The starting design is a nanobody that sets all three CDRs and a little framework against the strands and neighboring loops of a PRC-barrel domain-containing protein from Candidatus Bathyarchaeota.

Target sequence: MTIVEQLHNKKVITKDEIEVGSISGAVMDDQWRITHLHLALNNETTHKLKYIKPMMGHVNLCLPVHIIENKNEAIYLTKTLEEIKILPGCKTH

Starting nanobody: EVQLVESGGGLVQAGESLRLSCAASGSTSNILSMGWYRQPPGKQREGVAAILFDGRTNYAESVKGRFAISKANAKNTVYLQMNSLRPEDTAVYYCKVDLLTEAYWGQGTQVTVSS

Predicted structure:
């Protein structure tokens, strides 16, 4: 089965207007609610936040859905680049 | 705005199979998940199966191994294959589509499993 990932083209932009990556997945809890999105960091942001770039793929952060403010052609966060630095990594599957 | 068209319900005997379908149309570019919920008589609506845009699936424990969710090549159409049906599977089945900040529900289709 193939799933077209319609959100993969949307850029994620911080409150201080920094493009940090794109959405690569979602998390559903045991109450059937979407609680987090996977943020795949672009290379520039990975470097700025001092993460080690993996050999394959991207660093993924877990975005709580409640910090998402806007959905036009881009996804805007209510947090700045510094504020998202504390977000935990997400396991990719 | 998203519109959902459900089909495939009906009356069957225990042990038989049904296949439900749900087609989503309209503003479908931000779909995070598509799935099925059911409401048994006199009970609360409960999750049955879901497929996320990244390909992962989720199933209620009571249907694992009997039900399978899948998505068609045309995308935005989800199927629920229901095998080895039991009388306790009797319910109104609803398609649900989750977008980033909102969700849409189908009108529901009745599935009745007689003993």
């Amino acid at each position: 089965m193939t799933i077209v990932e319609q959100l993969h083209n949307k850029k994620v932009i911080t409150k201080d207007e920094i493009e940090v990556g794109s959405i690569s997945g979602a998390v559903m809890d045991d109450q059937w609610r979407i609680t987090h999105l996977h943020l795949a960091l672009n290379n520039e942001t990975t470097h700025k936040l001092k993460y080690i770039k993996p050999m394959m793929g991207h660093v993924n952060l877990c975005l709580p859905v409640h910090i998402i403010e806007n959905k036009n052609e881009a996804i805007y966060l209510t947090k700045t680049l510094e504020e998202i630095k504390i977000l935990p990594g997400c396991k990719t599957h | 705005e998203v519109q959902l068209v459900e089909s495939g319900g009906g009356l069957v005997q225990a042990g038989e199979s049904l296949r439900l379908s749900c087609a989503a149309s309209g503003s479908t570019s931000n779909i995070l998940s598509m799935g099925w919920y059911r409401q048994p008589p006199g009970k609360q609506r409960e999750g049955v199966a879901a497929i996320l845009f990244d390909g992962r699936t989720n199933y209620a424990e009571s249907v694992k191994g009997r039900f399978a969710i899948s998505k068609a090549n045309a995308k935005n159409t989800v199927y629920l294959q229901m095998n080895s049906l039991r009388p306790e599977d009797t319910a109104v089945y609803y398609c649900k589509v989750d977008l980033l900040t909102e969700a849409y529900w189908g009108q529901g289709t009745q599935v009745t499993v007689s003993s």

The interfaces here are computer models, and the binding effects are predicted from them, not measured. Numbering is sequential along each chain, without an antibody scheme, and all edits are to the binder.

From CDR2, Phe53 lies against target Leu7, His8 and Ile23 through Ala26, while binder Asp54 and Arg56 hydrogen-bond to that alanine's backbone. Binder Tyr37, Ala50 and Asn58 gather around target Trp32. CDR1's Leu32 meets target Leu7 and Leu37, and CDR3's Leu100 rests on target Ile68 and Ile75.

With p.Phe53Arg/p.Lys96Leu, predicted binding is much weaker than for the starting design, our initial reference. No reliable pose emerges. Putting a charge where the ring met target Leu7 and Ile23 is a plausible cause, though the second edit could contribute.

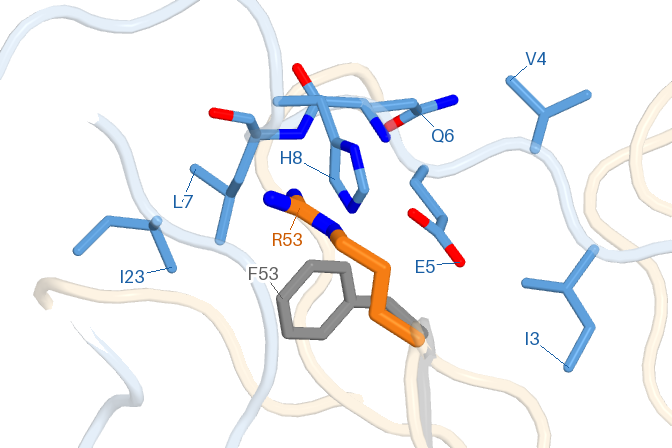
The p.Phe53Arg edit is overlaid on the reference pose near target Leu7, His8 and Ile23, with the old side chain gray, the new one orange and target residues blue. These views use one predicted model apiece and draw its polar contacts as dashes; some don't hold up in repeat predictions, and the text doesn't count them.

The variant p.Ser33Glu/p.Phe53Trp is computed to be highly unfavorable, and its placement is uncertain. Binder Ser33 grazes target Met28 and Ile34, nonpolar neighbors that would poorly accommodate a carboxylate, and tryptophan may overfill the phenylalanine's site.

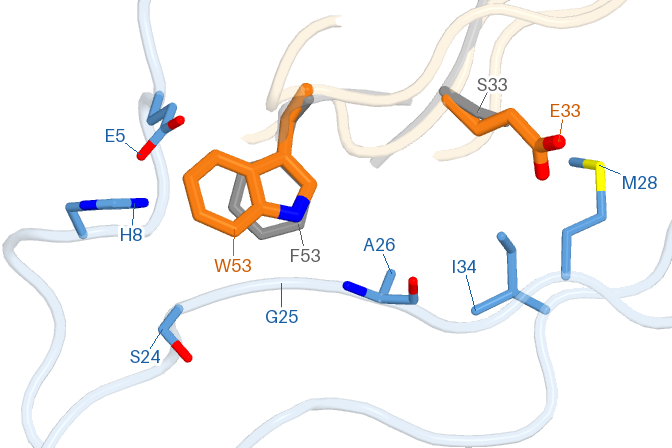
The p.Ser33Glu/p.Phe53Trp edits are laid onto the reference pose beside target His8, Ala26, Met28 and Ile34.

By the model, p.Phe53Trp/p.Arg56Ser/p.Asp98Glu/p.Leu99Gly is less likely to bind. Without a dependable pose, the reason stays open. Serine probably cannot reach the target Ala26 backbone as arginine did, and glycine may loosen CDR3.

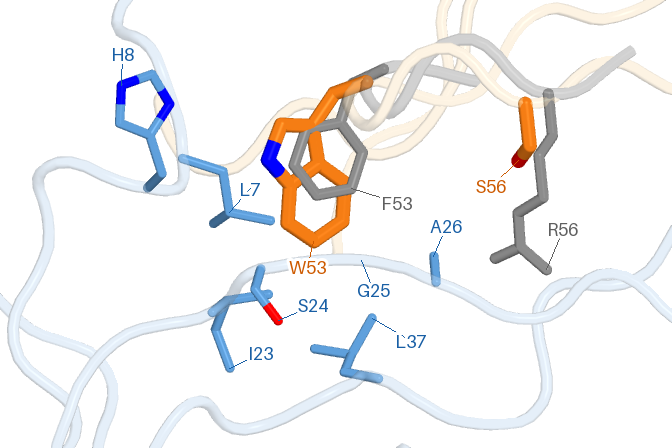
The p.Phe53Trp/p.Arg56Ser edits appear with target Leu7, His8, Ile23 and Ala26.

Predicted binding falls sharply with p.Ser33Thr/p.Leu100Gln, and the model cannot settle the complex. Glutamine offers a polar amide where leucine lay against target Ile68 and Ile75, which could spoil that hydrophobic contact. Threonine's extra methyl may also crowd its surroundings.

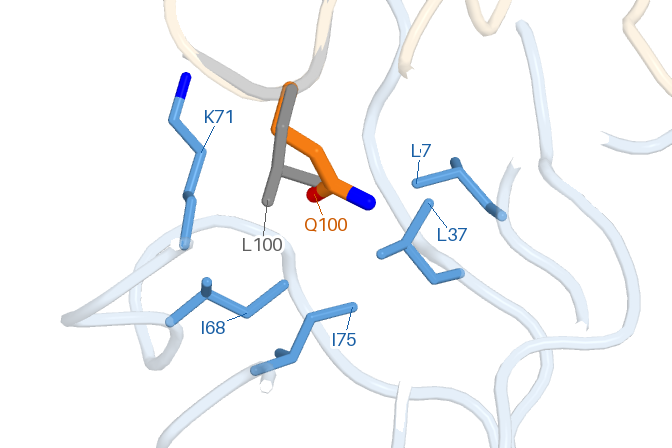
The p.Leu100Gln edit is superimposed on the reference pose near target Leu37, Ile68 and Ile75.

The combination p.Ser33Ala/p.Asn58Arg/p.Asp98Gln/p.Thr101Ser is predicted to be helpful and becomes the reference. Binder Asn58 touched target Met28 and Trp32; the longer arginine keeps the tryptophan, meets target Asp30 and hydrogen-bonds to the target Asp29 backbone. Binder Gln98 bonds to the backbone of target Trp32, where aspartate had no lasting partner. These new bonds may explain the gain, since contacts at the other two positions hardly change, but no edit is isolated.

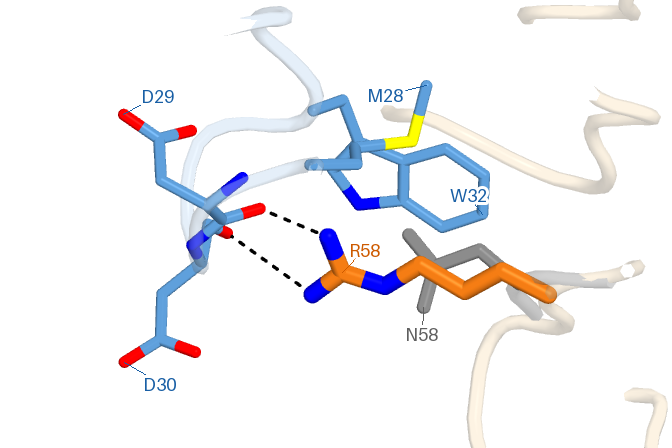
The p.Asn58Arg edit is shown with target Met28, Asp29, Asp30 and Trp32.

For p.Ser29Thr/p.Leu32Trp/p.Leu52Val/p.Leu100Asn, predicted binding is weaker. The new threonine leans on target Glu5, and the tryptophan extends to target Val65 and Ile68. However, binder Asn100 gives up those same hydrophobic partners, Val52 only brushes target Met28 and Ile34, and binder Asp54 loses its backbone bond. Added bulk in CDR1 apparently does not make up for thinner contact elsewhere.

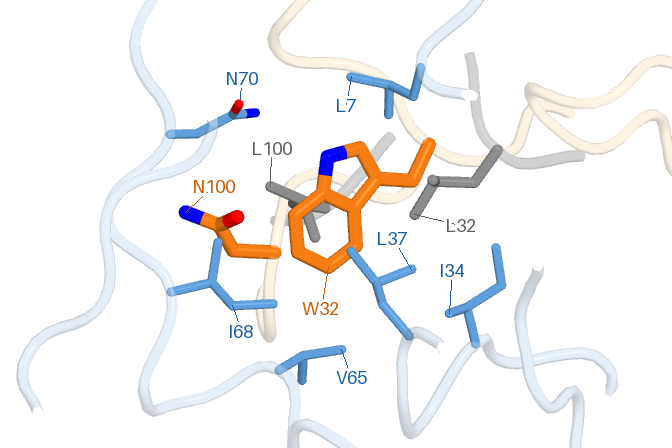
The p.Leu32Trp/p.Leu100Asn edits are drawn among target Ile34, Leu37, Val65, Ile68 and Asn70.

The variant p.Leu52Phe/p.Arg58Asp/p.Leu100Ile is far less likely to bind, by the model, and has no trustworthy pose. Aspartate would bring negative charge toward target Asp29 and Asp30, while the other edits reshape side chains already fitted against hydrophobic patches.

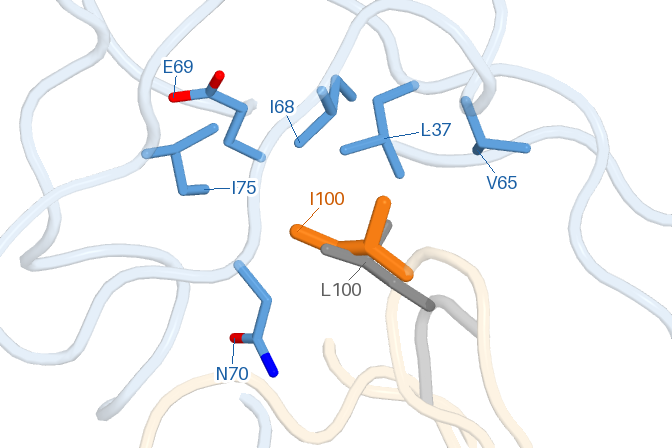
The p.Leu100Ile edit appears beside target Val65, Ile68 and Asn70.

The pair p.Leu52Glu/p.Tyr59Leu is predicted to be very harmful. Its contacts cannot be assigned, but binder Leu52 normally lies against target Ala26, Met28 and Ile34, where burying a charge should be costly. Binder Tyr59 only skims target Trp32, although it could support the nanobody's fold.

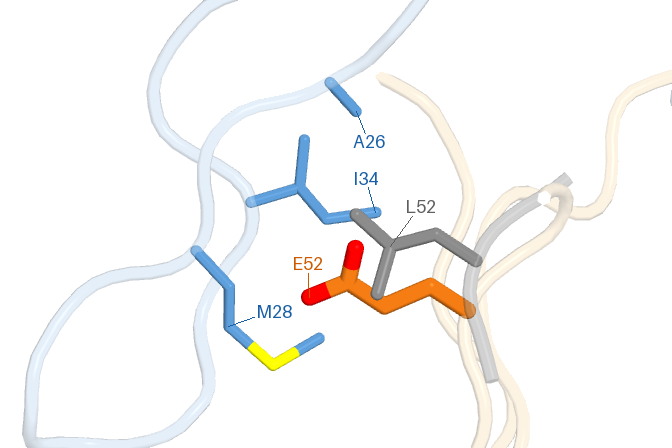
The p.Leu52Glu edit is shown with target Ala26, Met28 and Ile34.

With p.Asn30Asp/p.Glu102Asp, predicted binding is stronger, and both edits carry forward. Binder Asn30 hydrogen-bonded to target Lys10 and Asn70. The similarly sized aspartate keeps the Asn70 bond and forms a salt bridge with the lysine. That is the likelier source of the gain, since binder position 102 has no steady contact before or after.

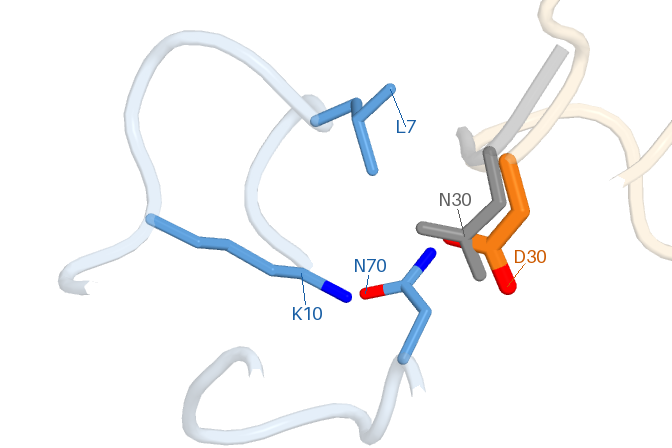
The p.Asn30Asp edit is drawn with target Leu7, Lys10 and Asn70.

The set p.Arg56Ser/p.Arg58Phe/p.Leu99Thr/p.Leu100Ile is computed to be unfavorable. Replacing the arginines removes their bonds to the backbone of target Ala26 and Asp29, and phenylalanine's contact with target Met28 and Trp32 seems insufficient compensation. Isoleucine, branched closer to its backbone than leucine, retains target Asn70 but lets go of Val65, Ile68 and Glu69.

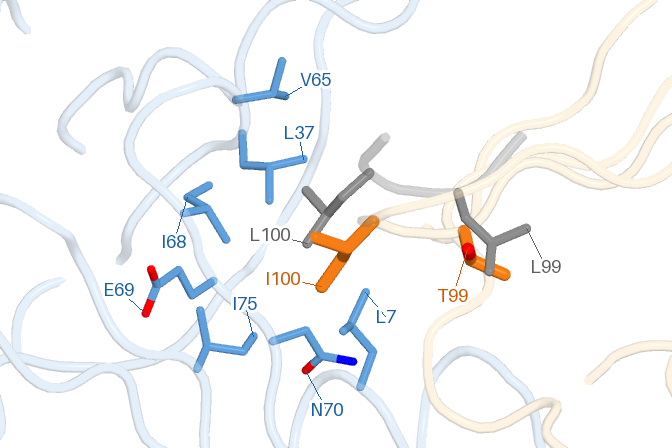
The p.Leu99Thr/p.Leu100Ile edits appear with target Val65, Ile68, Glu69 and Asn70.

By the model, p.Asp54Tyr/p.Leu99Thr/p.Ala103Asp is more likely to bind, so it becomes the reference. Tyrosine preserves the bond to the target Ala26 backbone and spreads the contact from target Gly25 to His8 and Ala26. Binder Asp103 forms a salt bridge with target Arg33, where alanine had no partner, and binder Thr99 stays unengaged. Either the ring or the charge could be responsible, and the gain comes despite binder Asp30 losing its bridge to target Lys10.

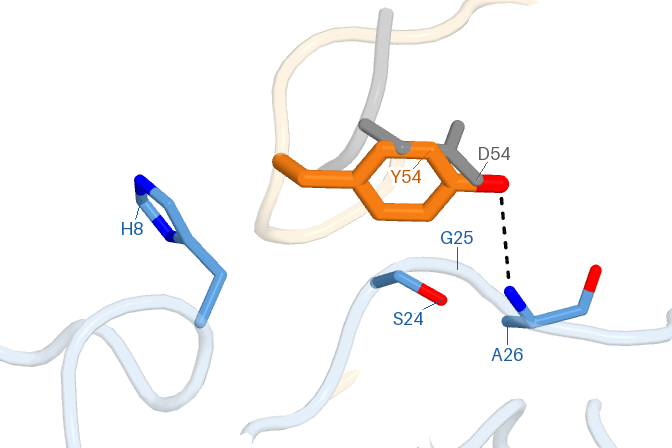
The p.Asp54Tyr edit is shown against target His8, Ser24, Gly25 and Ala26.

Predicted binding is far weaker for p.Asp30Arg/p.Tyr54Leu. Arginine trades the bond with target Asn70 for one to the Asn72 backbone, and neighboring binder Ser29 also releases Asn70. Leucine still covers target His8 and Gly25, but the Ala26 bond disappears. Losing polar anchors in two loops plausibly accounts for the drop.

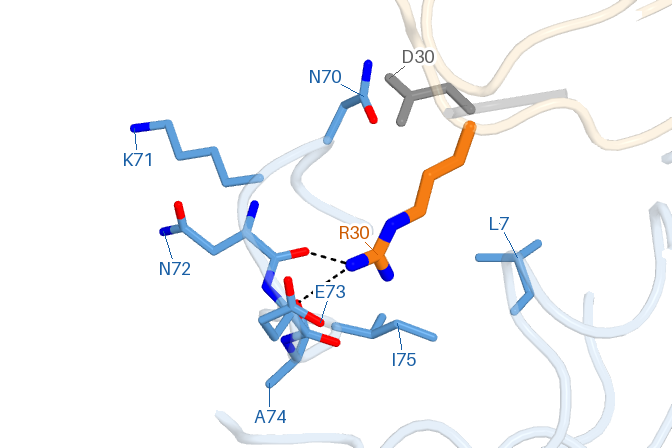
The p.Asp30Arg edit is drawn near target Asn70, Lys71 and Asn72.

The variant p.Leu32Phe/p.Tyr54Asp/p.Asp103Gly is computed to be strongly unfavorable, with no well-defined pose. It removes both the tyrosine ring and the partner for target Arg33. Aspartate served at binder position 54 in earlier references, so phenylalanine may add trouble of its own against target Ile34, Leu37 and Val65.

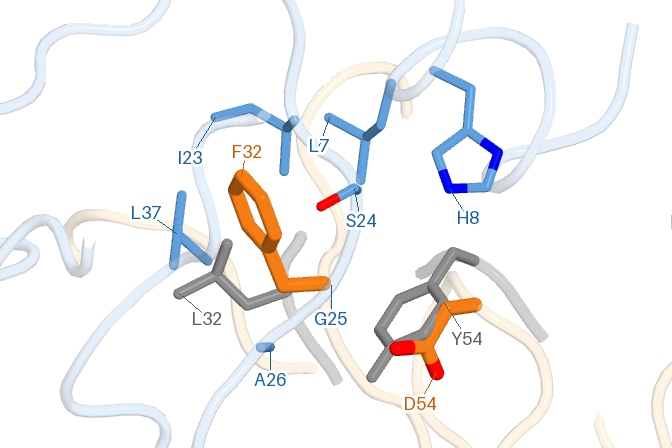
The p.Leu32Phe/p.Tyr54Asp edits appear with target Leu7, His8, Ala26 and Leu37.

Together, p.Ala50Asn/p.Leu100Gly are predicted to be very harmful. Asparagine still touches target Trp32, but glycine has no side chain to cover target Ile68 and Asn70, and merely grazes Val65 and His66. The nanobody shifts and CDR1 rearranges its contacts, suggesting that the leucine, the small alanine or both help seat it.

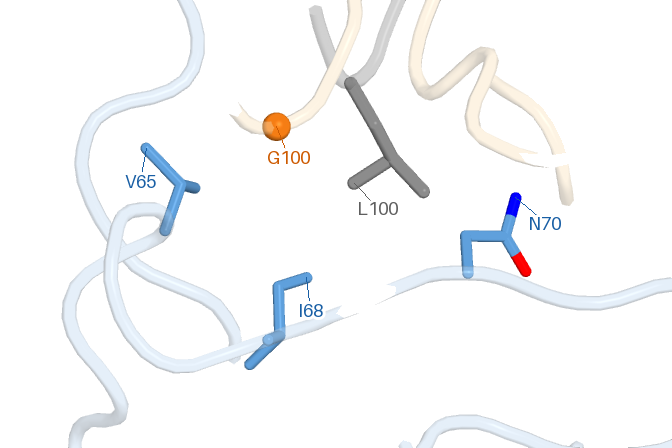
The p.Leu100Gly edit is shown with target Val65, Ile68 and Asn70.

With p.Thr28Tyr/p.Ser29Trp/p.Phe53His/p.Lys96Tyr, the model makes binding much less likely. The more polar histidine keeps target Leu7 and His8 but loses Ile23 and Leu37. Binder Trp29 meets target Glu5 instead of bonding to Asn70, and binder Tyr54 loses its backbone bond. A new bond from binder Tyr96 to the target Trp32 backbone apparently cannot offset all this.

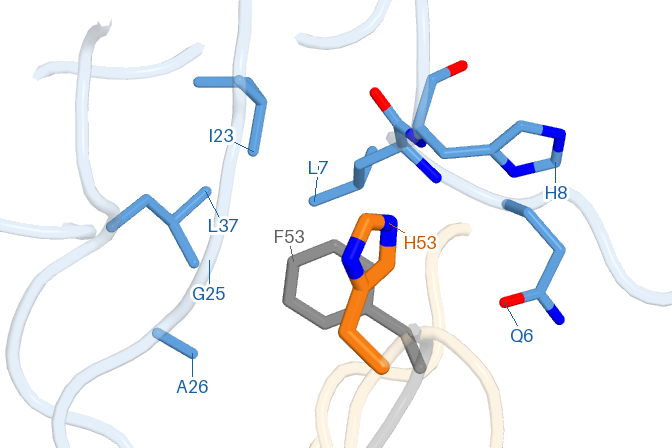
The p.Phe53His edit is drawn among target Leu7, His8, Ile23 and Leu37.

For p.Leu52Tyr/p.Arg58Asp, predicted binding is much weaker, and the docking is unresolved. Tyrosine may be too bulky against target Met28 and Ile34, and aspartate may be repelled by target Asp29 and Asp30. Both variants with this aspartate also put a ring at binder position 52, so the effects cannot be separated.

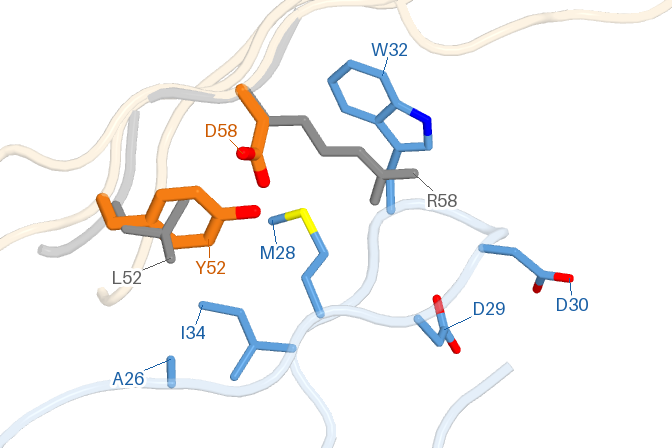
The p.Leu52Tyr/p.Arg58Asp edits are overlaid on the reference pose near target Met28, Asp29, Asp30, Trp32 and Ile34.

The pair p.Thr28Val/p.Phe53Gly is computed to be unfavorable. With the ring gone, its contacts with target Leu7, His8, Ile23 and Leu37 vanish, the pose moves, and binder Tyr54 no longer bonds to target Ala26. Valine adds only a glancing contact with target Met1. The phenylalanine probably helps hold CDR2 in register.

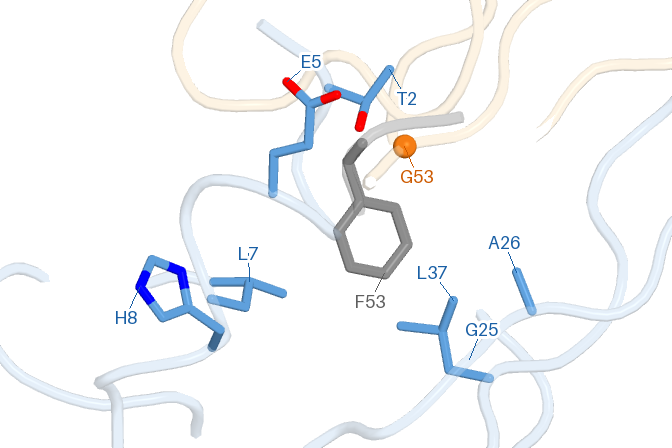
The p.Phe53Gly edit appears with target Thr2, Glu5, Leu7, His8 and Leu37.

The best design is therefore the reference carrying p.Asn30Asp/p.Ser33Ala/p.Asp54Tyr/p.Asn58Arg/p.Asp98Gln/p.Leu99Thr/p.Thr101Ser/p.Glu102Asp/p.Ala103Asp. Its predicted binding is far stronger than the starting design's, and its interface is modelled with confidence.

Final nanobody: EVQLVESGGGLVQAGESLRLSCAASGSTSDILAMGWYRQPPGKQREGVAAILFYGRTRYAESVKGRFAISKANAKNTVYLQMNSLRPEDTAVYYCKVQTLSDDYWGQGTQVTVSS

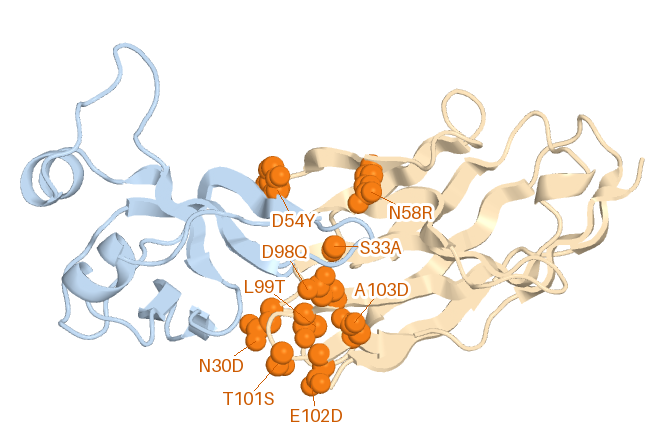
The final complex is shown with the target pale blue, the binder pale orange and the side chains that differ from the start as orange spheres.

Against this target, the predictions favor a closely fitted hydrophobic center. On the binder, that means Phe53 against target Leu7, His8, Ile23 and Leu37, and leucines at positions 32, 52 and 100 covering target Met28, Ile34, Leu37, Val65 and Ile68. Binder positions 33 and 50 stay small, with Tyr37 alongside target Trp32.

Around that center, the favored side chains reach exposed backbone or a complementary partner. Binder Tyr54, Arg58 and Gln98 bond to the backbone of target Ala26, Asp29 and Ile34, respectively, while binder Asp30 meets target Asn70 and binder Asp103 pairs with target Arg33. Since the edits always came in groups, these individual preferences are inferences. The predictions argue against putting charged or polar groups in the hydrophobic center, enlarging, trimming or rebranching its side chains, and placing an acid at binder position 58 beside the target's acidic loop.